Nanobody substitutions against a Mg chelatase-related protein

The target was the Mg chelatase-related protein C-terminal domain-containing protein from the Microgenomates group.

Target sequence, possibly a single domain: MTIDELLPRVEYSALLCLNRASEQFAFSYRRYESMLRISYTIASLDQSDIVTKHQLLEALQYREQRI

Starting nanobody, numbered sequentially along the chain: EVQLVESGGGLVQPGGSLRLSCAASGSISNIAGMAWYRQAPGKGRELVAGINGVGGTEYADSVKGRFTISRDNAKNTLYLQMNSLRPEDTAVYYCAFGNFIPRRIGLPEYWGQGTLVTVSS

In silico complex, binder last:
């Protein structure tokens, strides 16, 4: 699934959260894309068609925020 | 450049209803999400309702069951139906469109000028 297909499936508040994290930790494009893909995988495991803020926050914890 | 114009605000009695509209104009590519925010005097802006590209909605707890966000993609228009209005809903309401294109990380959100809603007690 392409990133253009993923973005519309993300909750508005989750996108804001991701963008704030991206600014705070200076995400590369690859890391930004990885966070979206991990979030979507978590949402799929929860049987959700939508990436919520919960899945996005869980994805961020997967990458261990040691910066 | 994207321009957002809110309309539909006004003075209304408690228990009343208003429908806010937000028309977008200009060059718009890939809008991933849209939202309504409000700012009461002396307070920060708060998210009232959001809608994503596939129609998924979210609401602040204070407005659940009373407000409904919707969009018309053909008209590039965002709506907020506000029912059972209360004095605490008095605020300037802003629409915001998010264009979260990954290759342009950090793109500014598009904001309207705001429309005032006053619920008189």
């Amino acid at each position: 699934m392409t990133i253009d297909e993923l973005l519309p499936r993300v909750e508005y508040s989750a996108l804001l959260c991701l963008n704030r994290a991206s600014e705070q930790f200076a995400f590369s494009y690859r890391r930004y894309e990885s966070m979206l893909r991990i979030s979507y995988t978590i949402a799929s495991l929860d049987q959700s068609d939508i990436v919520t803020k919960h899945q996005l926050l869980e994805a961020l914890q997967y990458r261990e925020q040691r910066i | 450049e994207v321009q957002l114009v809110e309309s539909g605000g006004g003075l209304v009695q408690p228990g009343g209803s208003l429908r806010l509209s937000c028309a977008a104009s200009g060059s718009i590519s890939n809008i991933a999400g849209m939202a309504w925010y409000r700012q009461a005097p002396g307070k920060g802006r708060e998210l009232v309702a959001g809608i994503n590209g596939v129609g998924g909605t979210e609401y602040a707890d204070s407005v659940k069951g009373r407000f409904t966000i919707s969009r018309d993609n053909a008209k590039n228009t965002l709506y907020l139906q506000m029912n059972s209005l209360r004095p605490e809903d008095t605020a300037v309401y802003y629409c915001a469109f998010g264009n979260f294109i990954p290759r342009r990380i950090g793109l500014p959100e598009y904001w309207g000028q705001g429309t005032l809603v006053t619920v008189s007690s």

All structures and outcomes below were computed with a structural model and have not been verified by measurement.

The first variant made the substitution Gly106→Leu in the nanobody's CDR3. The starting design had no reliable pose, so the glycine's contacts were unknown. The result was a predicted loss. The pose stayed uncertain and offered no explanation.

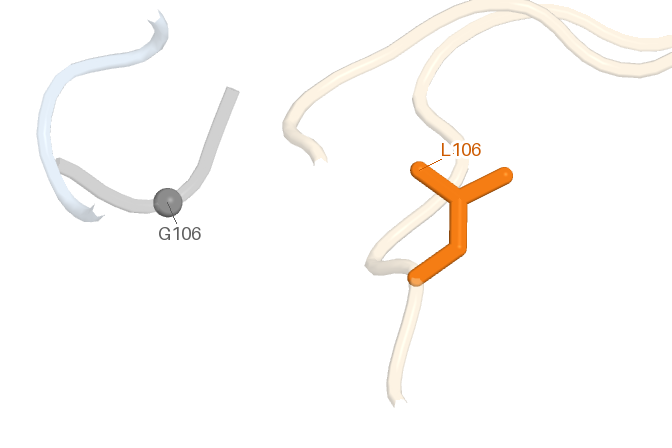
Gly106→Leu, with the old binder overlaid on the new pose, the old side chain gray and the new orange; target residues, blue in close-ups, are too distant to appear. Dashes in these pictures mark polar contacts in a single prediction; the discussion ignores those that don't recur across predictions.

Ser29→Arg changed a CDR1 serine whose contacts were also unknown. Predicted binding stayed about level. The nanobody still had no settled position, and the serine was retained.

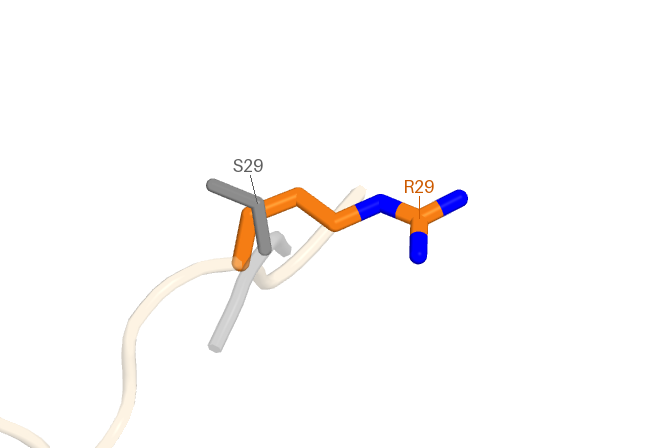
Ser29→Arg, with the old binder overlaid on the new pose and no target residue in range.

Gly53→Ile replaced a CDR2 glycine, again with no assignable contacts. It was computed to be unfavorable. Without a trustworthy pose, the cause remained unclear.

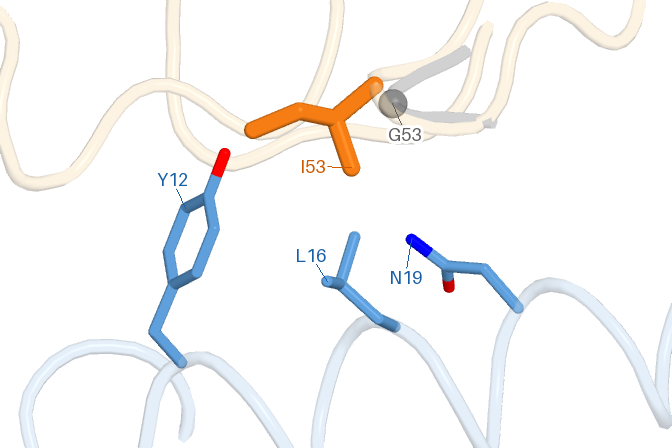
Gly53→Ile, with the old binder overlaid on the new pose, near target Tyr12, Leu16 and Asn19.

Ala32→Pro altered a CDR1 residue with no known partners. It was predicted to strengthen binding and became the best design so far. A credible pose emerged, with Pro32 against Leu7 and Leu15 on the target's helices. Proline may have stiffened the loop while offering these leucines a nonpolar ring.

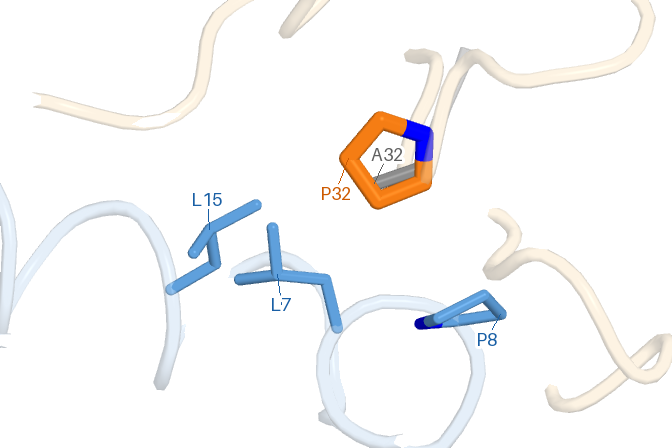
Ala32→Pro with target Leu7, Pro8 and Leu15.

The next variant added Gly98→Leu and Gly106→Leu in CDR3. Gly98 had no consistent contact, and Gly106 only grazed target Glu23. The pair gave a predicted gain and was carried forward. Leu98 nestled against target Tyr12, Leu15 and Leu16, while Leu106 found no lasting partner. Binder Phe100 now reached target Ile3, and binder Leu107 gained packing against target Leu15 and a backbone hydrogen bond to target Asn19. Leu98 plausibly helped by covering a hydrophobic patch, but it was never tested alone.

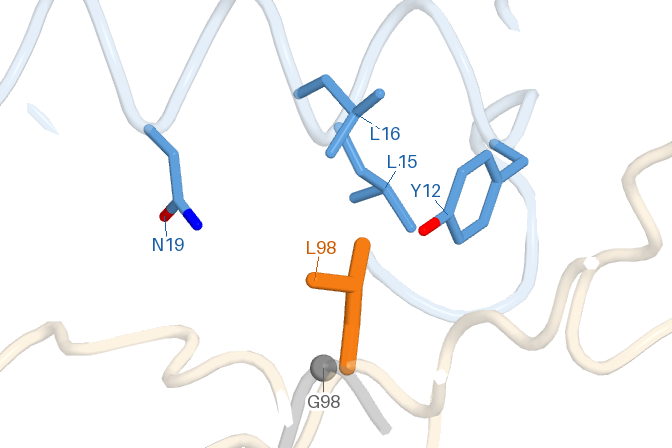
Gly98→Leu with target Tyr12, Leu15, Leu16 and Asn19.

Ile105→Gly and Leu107→Ile were made together in CDR3. Ile105 had rested on target Tyr29 and Tyr32, and Leu107 on target Leu7, Leu15 and Asn19, with a backbone hydrogen bond to the last. The predicted loss was large, and the pose became unreliable. Stripping the side chain from the tyrosines, branching residue 107 closer to its backbone, or both could have been responsible.

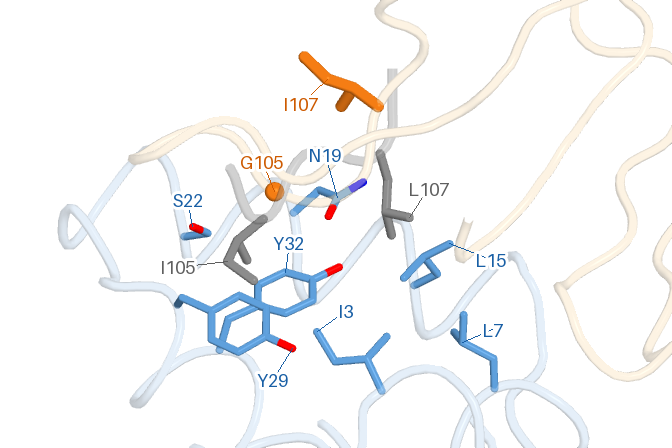
Ile105→Gly and Leu107→Ile with target residues including Leu15, Asn19, Tyr29 and Tyr32.

Gly53→Pro replaced the CDR2 glycine, whose backbone by now hydrogen-bonded to that of target Pro8. It was computed to be highly unfavorable, and no dependable pose remained. Proline lacks an amide hydrogen to donate and restricts backbone angles, so it probably could not reproduce the pairing.

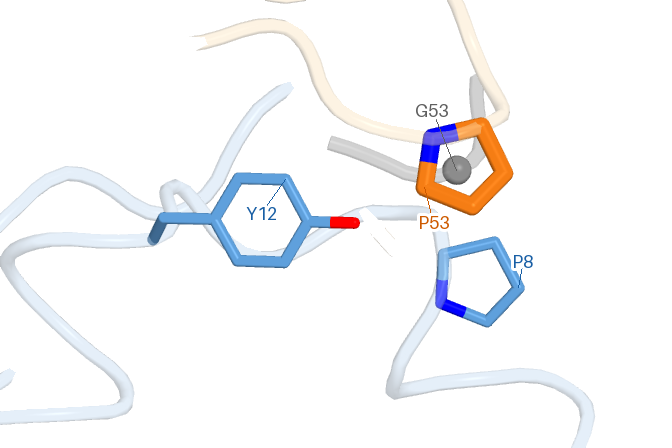
Gly53→Pro with target Pro8 and Tyr12.

Pro108→Arg changed a CDR3 residue with no persistent target contact. It was computed to be favorable and joined the best design so far. The arginine made no regular contact either, but binder Phe100 gained packing against target Tyr32. The benefit may have been indirect, with the loop settling differently once freed from proline.

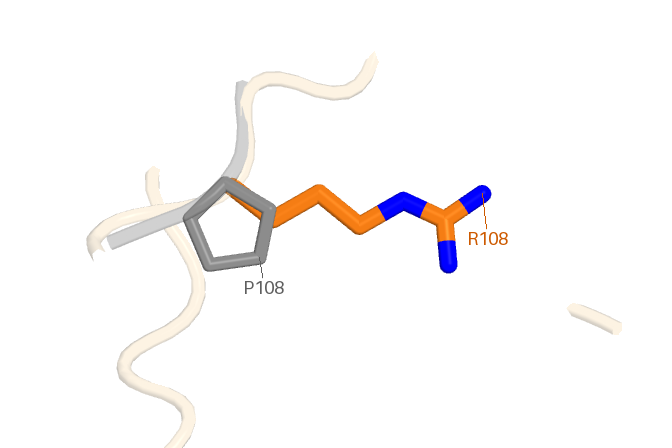
Pro108→Arg, with no target residue near enough to draw.

Ala35→Gly in CDR1 was paired with Leu107→Val in CDR3. Ala35 had sat against target Tyr12, while Leu107 touched target Leu15 and Asn19 and hydrogen-bonded to the latter. The variant was predicted to weaken binding greatly. Gly35 scarcely reached Tyr12, and Val107 kept both Asn19 interactions but lost Leu15. The hydrogen bond from binder Asn30 to target Asp4 disappeared, as did the contact of binder Phe100 with target Tyr32. Both shortened residues probably left gaps, though their effects could not be separated.

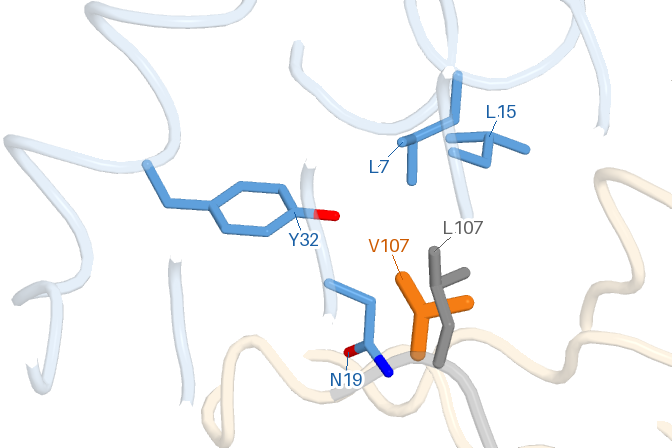
Leu107→Val with target Leu7, Leu15, Asn19 and Tyr32.

In CDR2, Gly53→Leu came with Val54→Tyr. Both original residues made backbone hydrogen bonds to target Pro8, and Val54 also lay against target Pro8 and Arg9. A predicted loss followed. Tyr54 preserved the valine's contacts, whereas Leu53 exchanged its hydrogen bond for packing on Pro8. That suggested glycine better suited the backbone pairing, although the tyrosine may have contributed.

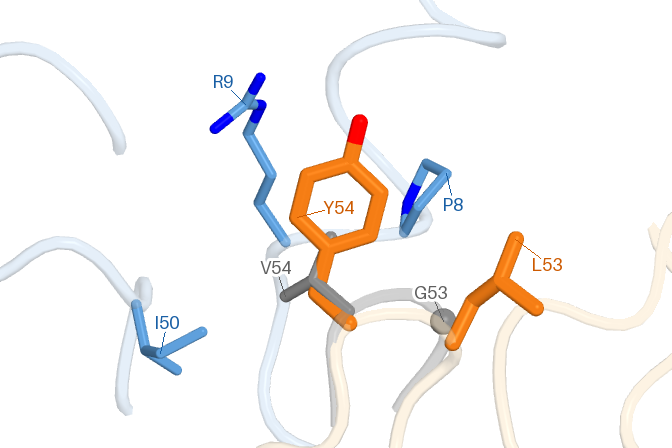
Gly53→Leu and Val54→Tyr with target Pro8, Arg9 and Ile50.

Gly33→Pro replaced a CDR1 glycine that lightly brushed target Tyr12 and Leu15. This brought a large predicted loss. Pro33 packed against both, but its neighbor Pro32 lost target Leu7 and Leu15, and binder Asn30 lost its bond to target Asp4. A second consecutive proline likely bent the loop away from its existing contacts.

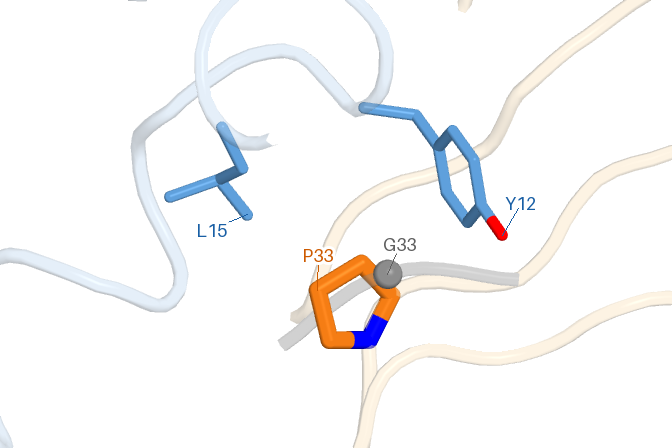
Gly33→Pro with target Tyr12 and Leu15.

Phe100→Ile changed the CDR3 residue spanning target Ile3, Leu7 and Tyr32. It was predicted to weaken binding sharply. Isoleucine retained only Leu7, and the bond between binder Asn30 and target Asp4 was lost. The smaller side chain, though hydrophobic, apparently lacked the aromatic ring's reach.

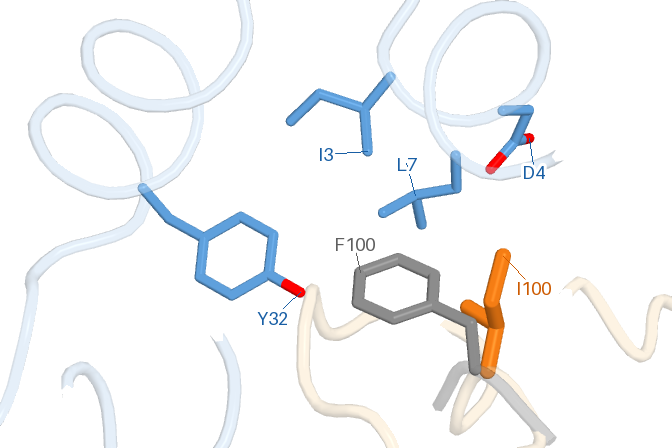
Phe100→Ile with target Ile3, Asp4, Leu7 and Tyr32.

Glu109→Pro altered a CDR3 residue in marginal contact with target Leu16. Predicted binding was essentially unchanged, and glutamate was kept. The proline had no stable contact, suggesting that little depended on this side chain.

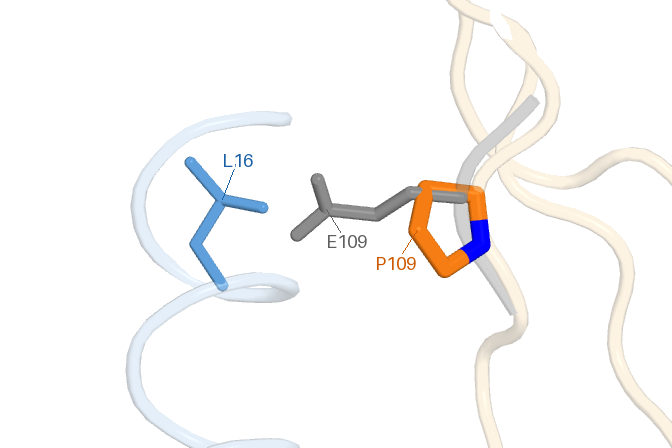
Glu109→Pro with target Leu16.

Leu98→Tyr replaced the CDR3 leucine lying on target Tyr12, Leu15 and Leu16. The computed effect was strongly unfavorable. Tyrosine touched the same residues, but binder Leu107 lost its backbone hydrogen bond to target Asn19. The bulkier, more polar side chain may have fitted the patch poorly and displaced the loop.

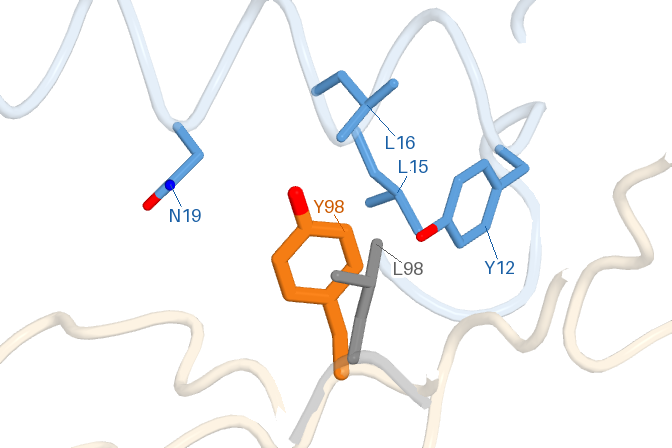
Leu98→Tyr with target Tyr12, Leu15, Leu16 and Asn19.

Phe100→Trp enlarged the CDR3 ring that contacted target Ile3, Leu7 and Tyr32. It was computed to be roughly neutral and was not adopted. Tryptophan maintained that packing and hydrogen-bonded to target Asp4, while binder Asn30 lost its own bond to Asp4. Either aromatic ring seemed able to span the site, and the exchanged bonds may have canceled out.

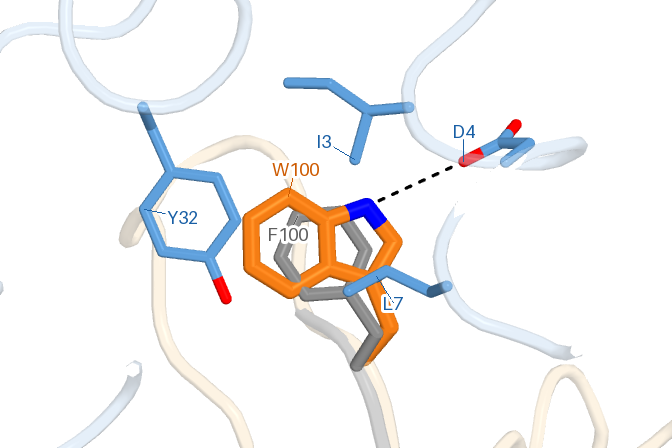
Phe100→Trp with target Ile3, Asp4, Leu7 and Tyr32.

Pro32→Val replaced the CDR1 proline resting on target Leu7 and Leu15. It was predicted to weaken binding. Valine kept both contacts, and binder Glu109 gained a hydrogen bond to target Tyr12 and packing on target Leu16. However, binder Asn30 and framework Tyr37 lost their hydrogen bonds to target Asp4 and Tyr12, respectively. Proline's advantage over both alanine and valine probably lay in shaping the loop.

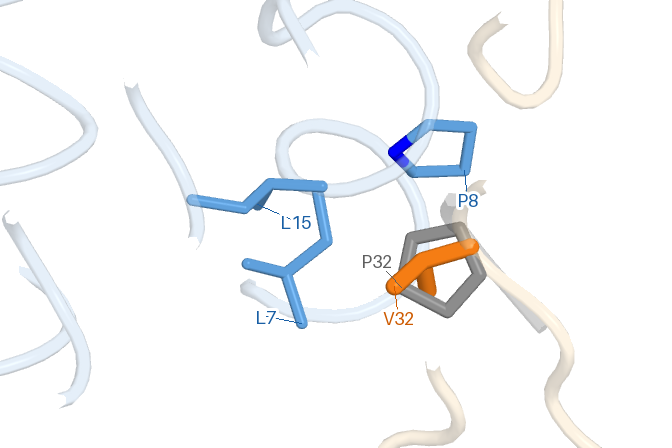
Pro32→Val with target Leu7, Pro8 and Leu15.

The best design overall carried Ala32→Pro, Gly98→Leu, Gly106→Leu and Pro108→Arg. It showed a large predicted gain over the start and a confidently modeled interface, in which binder Leu106 lay against target Glu23.

Final sequence: EVQLVESGGGLVQPGGSLRLSCAASGSISNIPGMAWYRQAPGKGRELVAGINGVGGTEYADSVKGRFTISRDNAKNTLYLQMNSLRPEDTAVYYCAFLNFIPRRILLREYWGQGTLVTVSS

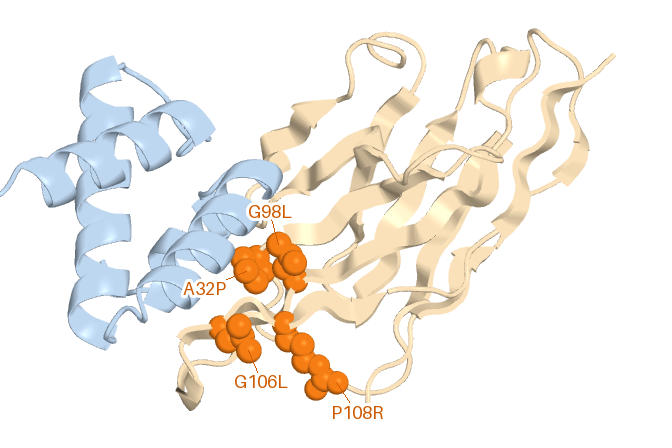
The final complex, with the target pale blue, the binder pale orange and side chains that differ from the start as orange spheres.

The predictions favored well-fitted nonpolar side chains over the target's helices. In the binder, that meant proline at 32 against target Leu7 and Leu15, leucine at 98 on target Tyr12, Leu15 and Leu16, and an aromatic ring at 100 across target Ile3, Leu7 and Tyr32. Paired substitutions gave less direct support for keeping binder Ala35 on target Tyr12, Ile105 on target Tyr29 and Tyr32, and Leu107 on target Leu15 and Asn19. Arginine was preferred to proline at binder position 108, despite making no consistent contact.

Around this core, the favored design kept hydrogen bonds from binder Asn30 to target Asp4, from Tyr37 to target Tyr12, from the Gly53 and Val54 backbones to target Pro8, and from the Leu107 backbone to target Asn19. The predictions disfavored replacing binder Gly53, as well as valine at 32, proline at 33, tyrosine at 98 and isoleucine at 100. Extra packing brought no predicted gain when it came at the cost of these hydrogen bonds.